Student: The target is a BON domain-containing protein from Rubripirellula, possibly just one domain of it: MSETNEPSFPADQQAPAEAAPSQAAAAPVTPTSAADNSSSEQLCEKITAALRRNDLPDVQCQIEEKGPRLVGHVKTDAERAIAFAIARTTAGTTTLTNGIDVRKQDG

The starting design is a 63-residue minibinder: SDYIEKMFKKLLELAKKLPKEELVKEAIKKIRKWAKKNPDFTEEDIKKLAEALVDEILDIINN

Folding the sequences together gives this model.
């Protein structure tokens, strides 16, 4: 006479009661210090989007310890200059390093 | 990009002869025309672009 004790798993009876208690906390306004890299990443995304809208998709933005840095290549000094100008305009007063390579195709 | 190339060459030649303030005025005029093709930029952005572009041009000349 074998009895299978407790074959029932009350899995369905446990609604996930992880309903967070609604807190009337006024504002998630305090960014943590870990957000410093997040701000730089958002800036790089803005710069990259602006460059692509202006037909410069071969230029990218990287986050470095000194701040954002432009990398990639262009065909002419003019494209490098306008790419950096676009990036500086997008970044405002943030320090920006110009690491764009110019690969001219002169004869 | 043809416009950018022509604009850059013209500003580069002018940079050899004009003070920075006059060069910025010329750059603003040329960038405003270019910006009509790319309407993302306000007039304030055009001025910032012009100043940044002139800085790059002068850096090239002084390099």

How does it sit?

Tutor: Every structure and outcome here is computed rather than measured. The binder's third helix, from D45 to E56, lies along the target helix bearing A81, F84, A85, I86, R88 and T89. Its first helix uses I4, E5 and F8 to cover target T76, D77, A78, A81 and I82. Binder W34 also meets target I82, and binder F41 rests on target N54.

Student: Take S1D+I4V in the binder. S1 grazes target E79, and I4 packs against A78 and I82. Does this improve predicted binding?

Tutor: No, it makes it worse. D1 has no steady contact, and V4 keeps only I82, which binder L53 now also touches. A shorter side chain or an acid near E79 could each be costly. The starting design remains our working design, the best so far.

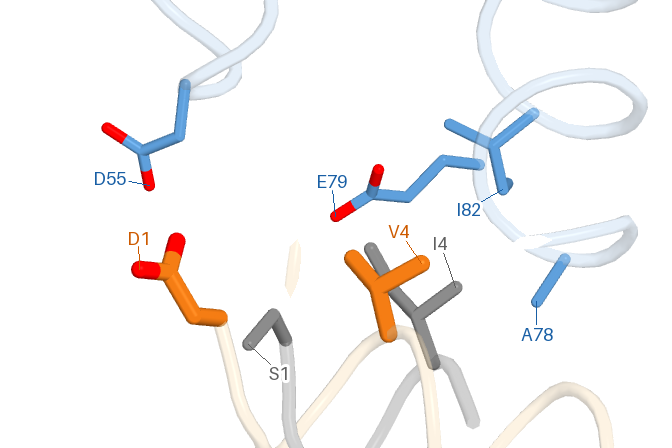
I4V and S1D near target A78, E79 and I82, with old side chains gray, new ones orange and target residues blue. These views use one predicted model apiece and draw its polar contacts as dashes; only those that persist from model to model count as bonds in the text.

Student: Assume K29P+F41Y+K48Q is introduced. K29 has no steady contact, F41 rests on target N54, and K48 on T89. Is binding predicted to drop?

Tutor: No, it's predicted to rise greatly, and this becomes the working design. Y41 and binder N38 both hydrogen-bond to target N54, Q48 keeps T89, and P29 stays off the interface. The new hydroxyl may help, as may removing a positive charge near target R88, but no mutation is isolated.

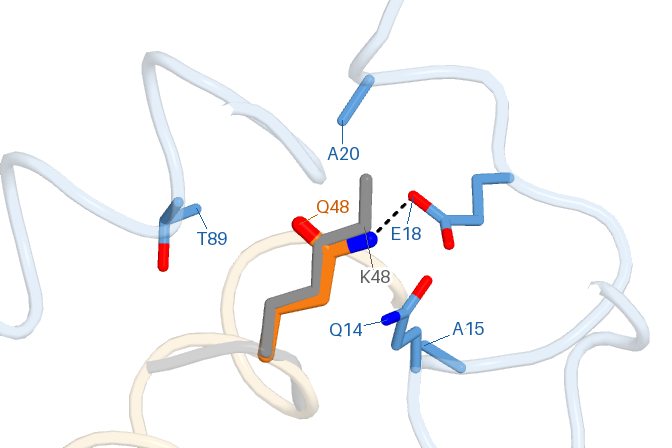
K48Q with target T89, Q14, A15, E18 and A20, the old binder laid onto the new pose.

Student: Neither E51 nor D59 touches the target steadily. With E51D+D59R, would you expect a stronger or weaker binder?

Tutor: Stronger, by prediction, so both mutations join the working design. D51 forms a salt bridge with target R88, and binder A52 gains F84, though N38 loses its hydrogen bond. The shorter acid seems well placed for the arginine. R59 makes no steady contact but may still contribute.

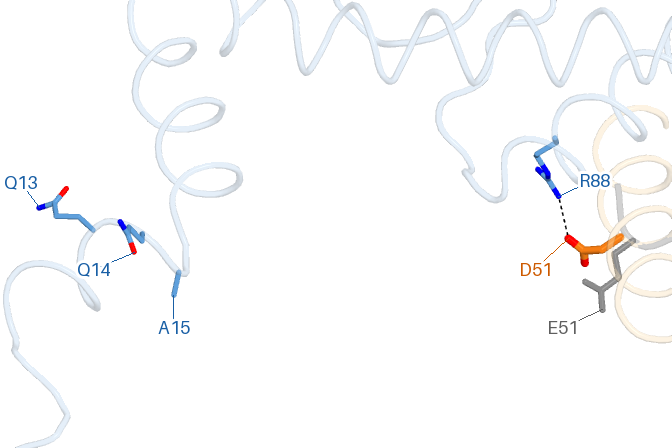
E51D with target R88, Q13, Q14 and A15.

Student: Y41 now only brushes target N54 and I86, while E56 packs against A81 and F84. Does Y41I+E56I do anything to binding?

Tutor: Yes, it's predicted to weaken it greatly. No reliable bound arrangement emerges, so there are no contacts to explain why. Both positions lose a polar group, and either could matter.

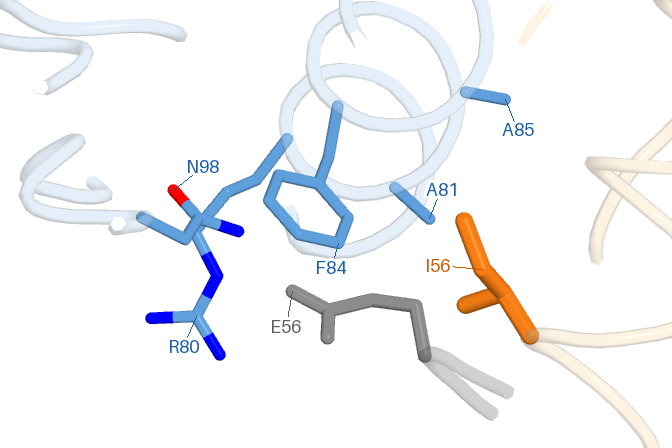
E56I with target R80, A81, F84, A85 and N98.

Student: D51 pairs with target R88, and A52 sits against F84, A85 and R88. Does D51Q+A52E improve binding?

Tutor: No, the prediction is worse. E52 makes its own salt bridge to R88 but loses F84, Q51 has no steady contact, and binder D55 loses its bridge too. One new ion pair apparently doesn't replace two, even with N38's hydrogen bond restored.

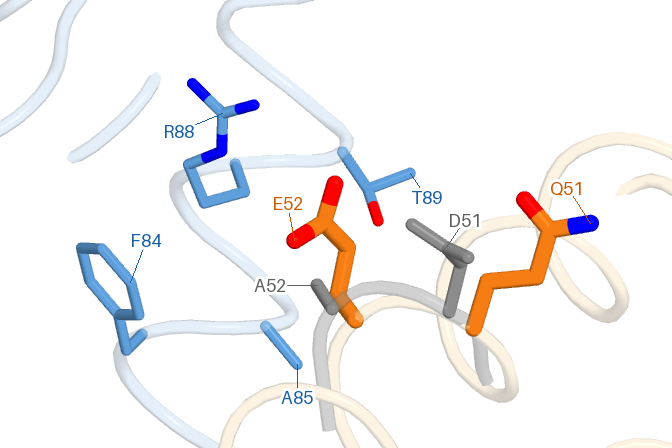
A52E and D51Q with target F84, A85, R88 and T89.

Student: Assume F8H+D45G is introduced. F8 covers target D77, A78 and A81, and D45 leans on T89. Is binding predicted to drop?

Tutor: Yes, it is. H8 no longer reaches A81, and G45 scarcely meets T89. The smaller, more polar ring probably covers the alanines less well, and glycine may loosen the helix.

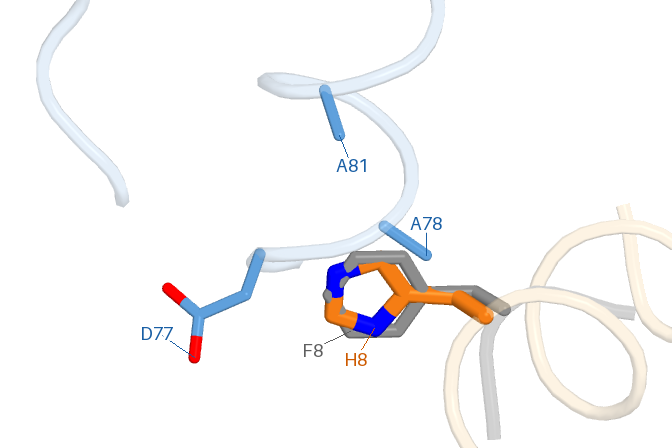
F8H with target D77, A78 and A81.

Student: Binder I31 skims target I82, L53 packs against A81, and D55 pairs with R88. Would I31A+L53V+D55Q give a stronger or weaker binder?

Tutor: Weaker, in the model. A31 loses contact, V53 only brushes A81, I82 and A85, and Q55 grazes F84 and R88 without a salt bridge. Binder I60 picks up target D77, but thinner packing and the missing charge likely outweigh that.

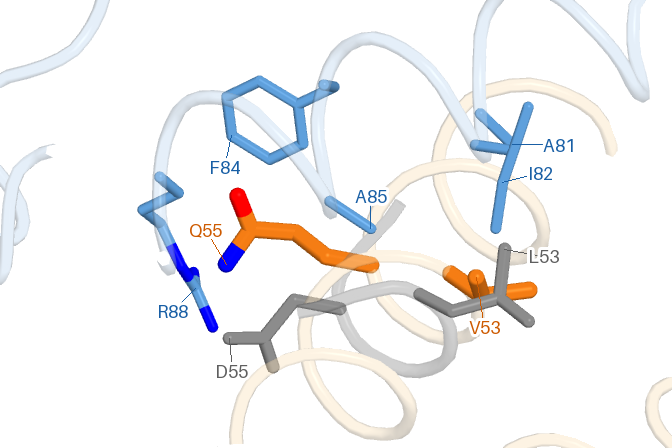
L53V and D55Q with target A81, I82, F84, A85 and R88.

Student: K37 lightly touches the target's N54 and D55, and E56 lies against its A81 and F84. Does K37Y+E56L do anything to binding?

Tutor: Yes, predicted binding falls sharply, and the model cannot place the binder with confidence. As with E56I, an aliphatic residue replaces the glutamate. That casts suspicion on position 56, though both designs carry a second mutation.

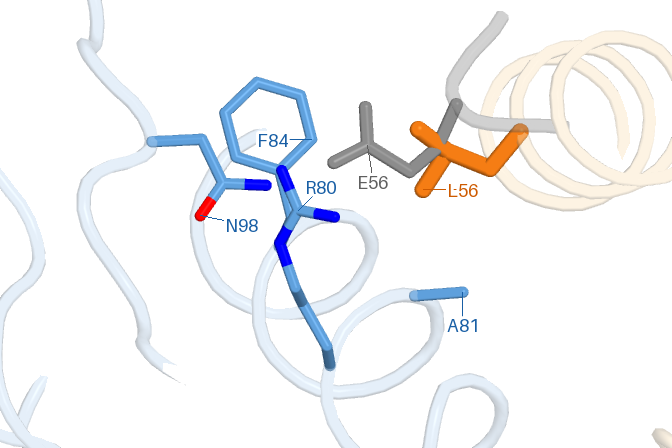
E56L with target R80, A81, F84 and N98.

Student: S1 grazes target E79, I4 covers A78 and I82, and A52 meets F84, A85 and R88. Does S1K+I4V+A52N improve binding?

Tutor: No, it's predicted to be worse. K1 finds no steady partner, and V4 keeps both contacts this time. N52 hydrogen-bonds to target T89 but loses F84, while binder D45 leaves T89 and D51 loses its salt bridge. Disturbing this patch may cost more than the hydrogen bond returns.

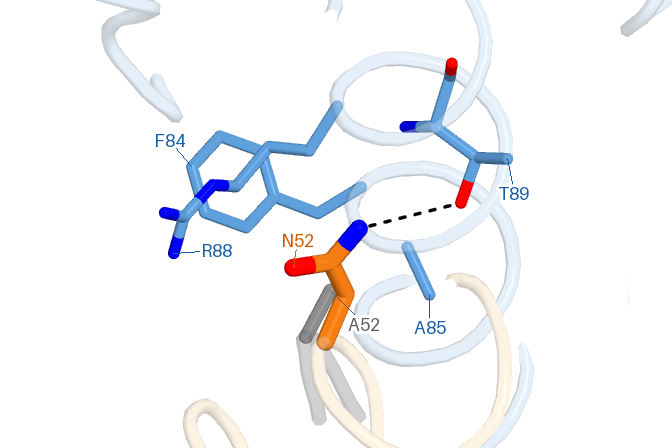
A52N with target F84, A85, R88 and T89.

Student: Binder D51 and D55 both pair with target R88. Assume D51Q+D55E is introduced. Is binding predicted to drop?

Tutor: Yes, a drop is predicted. E55 keeps its salt bridge, but Q51 makes no steady contact and binder A52 loses F84. This suggests R88 is better held by two acids, although the longer side chain at 55 may share the blame.

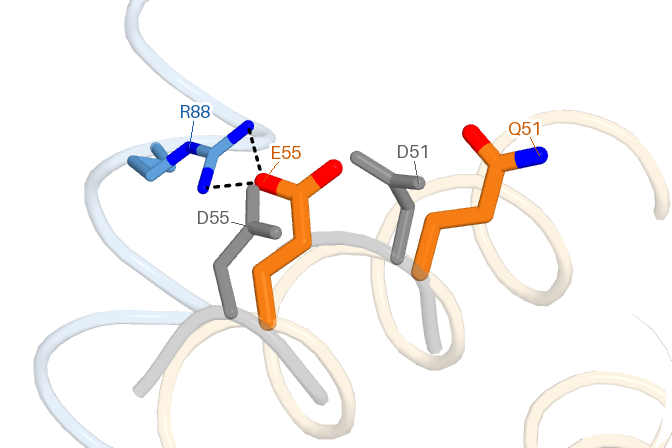
D55E and D51Q with target R88.

Student: D45 and Q48 rest on target T89, and A52 on F84, A85 and R88. Would D45T+Q48T+A52Y make a stronger or weaker binder?

Tutor: Neither; the prediction is comparable, and the working design stays. T48 keeps T89, T45 barely reaches it, and Y52 spreads over A85, R88 and T89. Binder D51's salt bridge and L49's backbone hydrogen bond to T89 disappear. The ring's broad surface may offset those losses.

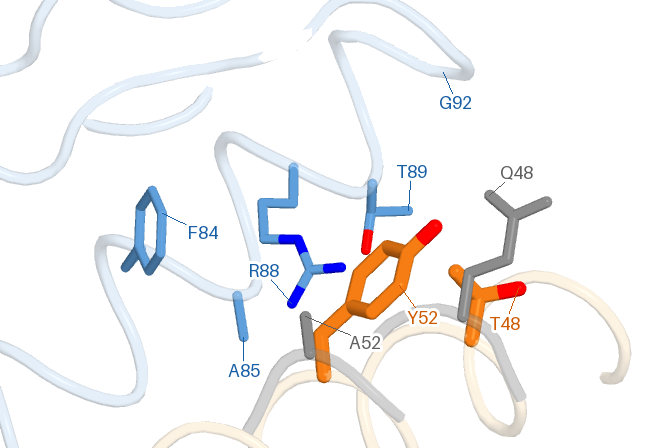
A52Y and Q48T with target F84, A85, R88, T89 and G92.

Student: D51 pairs with target R88, and E56 packs against A81 and F84. Does D51E+E56F do anything to binding?

Tutor: Yes, it's predicted to weaken it. F56 keeps both contacts and adds target R80, so a hydrophobic residue here doesn't always undo the complex. E51 has no steady contact, as in the starting design, and binder A52 loses F84. At 51, length seems to matter as well as charge.

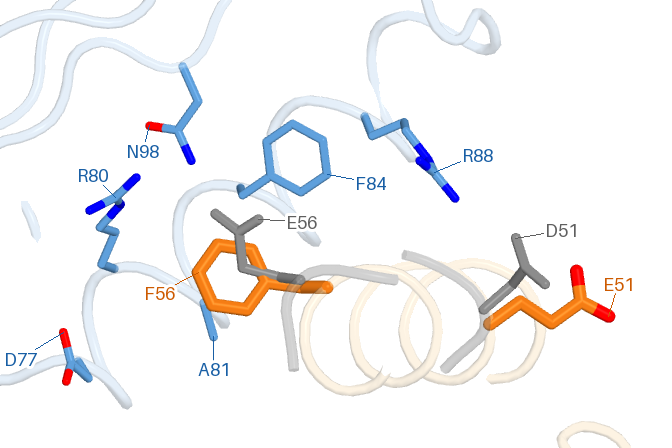
E56F and D51E with target D77, R80, A81, F84, R88 and N98.

Student: A52 touches target F84, A85 and R88, L53 touches A81, and E56 touches A81 and F84. Does A52V+L53Q+E56Q improve binding?

Tutor: No, it comes out worse in the prediction. All those contacts survive, Q53 adds I82, and Q56 hydrogen-bonds to A81's backbone. However, binder D51's salt bridge and L49's backbone hydrogen bond go. Those losses, or a polar amide on a hydrophobic patch, could explain it.

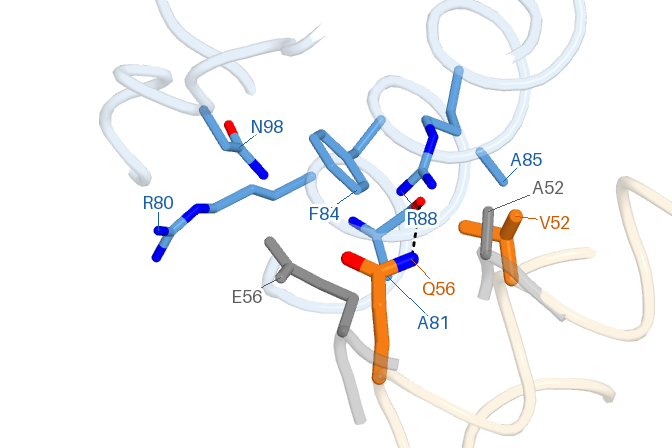
E56Q and A52V with target R80, A81, F84, A85, R88 and N98.

Student: E5 hydrogen-bonds to target T76 but lies near the like-charged E79, and F8 covers D77, A78 and A81. Assume E5Q+F8L is introduced. Is binding predicted to drop?

Tutor: Yes, and steeply. Q5 still touches T76 without the hydrogen bond, L8 misses A81, and binder A52 loses F84. Any relief from repulsion seems too small to make up for a looser first helix.

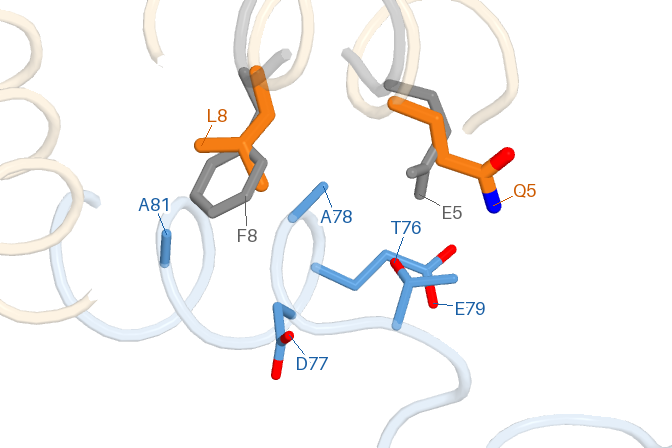
F8L and E5Q with target T76, D77, A78, E79 and A81.

Student: F8 lies on target D77, A78 and A81, and A52 on F84, A85 and R88. Would F8W+A52E give a stronger or weaker binder?

Tutor: Weaker, as modelled. W8 keeps all three contacts. E52 again pairs with R88 and loses F84, while binder D51 and D55 lose their bridges and L49 its backbone hydrogen bond. The crowding of acids looks the likelier cause, though tryptophan isn't cleared.

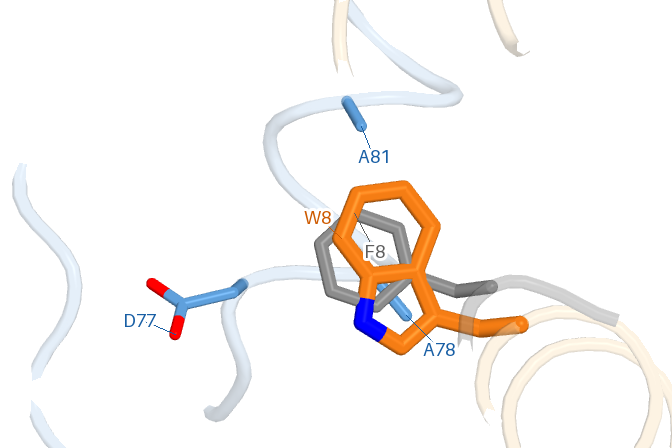
F8W with target D77, A78 and A81.

Student: I4 covers target A78 and I82. L49 packs against A85, I86 and T89, with a backbone hydrogen bond to T89. Does I4L+L49A do anything to binding?

Tutor: Yes, it weakens predicted binding greatly, and the binder shifts. L4 moves onto target N54, I82 and I86, A49 meets only R88 and T89, and binder E5 leaves T76. Leucine at 49 probably helps fix the binder's position, though I4L may also drive the move.

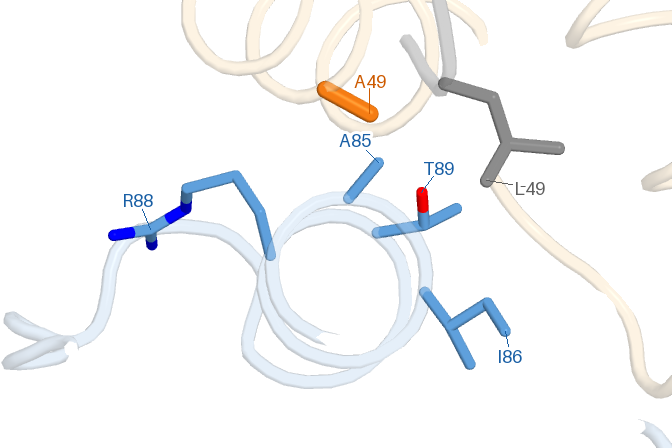
L49A with target A85, I86, R88 and T89.

Student: E5 hydrogen-bonds to target T76, L49 covers A85, I86 and T89, and binder D55 pairs with R88. Does E5A+L49V+D55A improve binding?

Tutor: No, it's predicted to be far worse. A5 and A55 make no steady contact, and V49 keeps A85 and T89 but falls short of I86. Binder D51 also loses R88, and A52 loses F84. Several anchors weaken together, so none can be singled out.

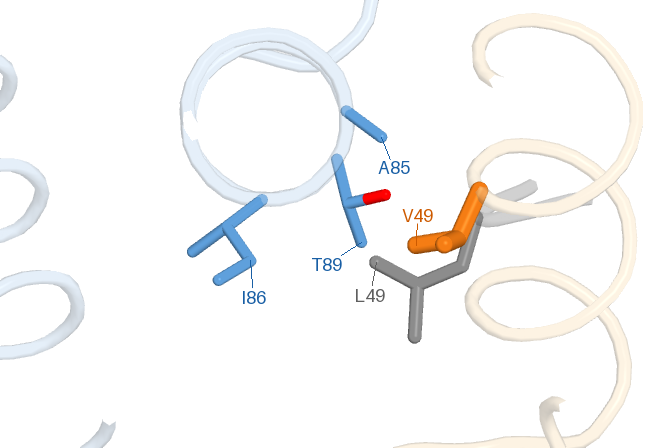
L49V with target A85, I86 and T89.

Student: Which design is best overall?

Tutor: The one carrying K29P+F41Y+K48Q+E51D+D59R, which has a confident modelled interface and is predicted to bind far better than the start: SDYIEKMFKKLLELAKKLPKEELVKEAIPKIRKWAKKNPDYTEEDIKQLADALVDEILRIINN

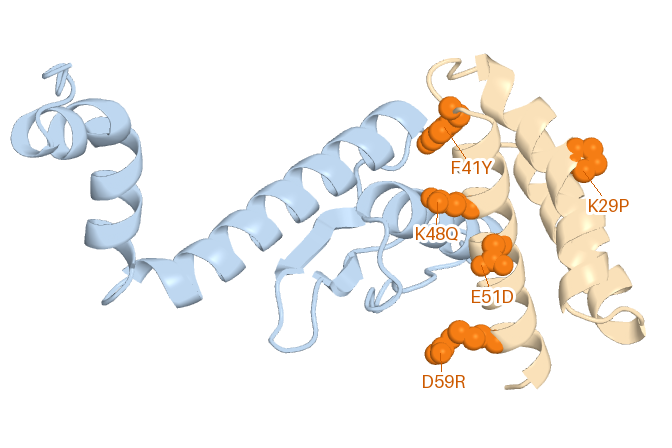
The whole final complex, with the target pale blue, the binder pale orange and side chains that differ from the start as orange spheres.

Student: So what does this target want from a binder?

Tutor: The predictions favor hydrophobic cover along the target helix from A78 to T89. That means binder I4 over A78 and I82, phenylalanine at 8 reaching A81, W34 against I82 and I86, and full-length leucines at 49 and 53. Alanine suits 52, although tyrosine is tolerated alongside threonines at 45 and 48.

At the edges, they favor binder aspartates at 51 and 55 sharing target R88, E5 hydrogen-bonding to T76, and E56 against A81 and F84. P29, Y41, Q48 and R59 are worth keeping, though their separate roles are unresolved.

They disfavor shrinking residues 8, 49 or 53, removing the acids that hold R88, crowding them with glutamate at 52, or putting isoleucine or leucine at 56. Since the mutations always come in combinations, each single-position preference remains an inference.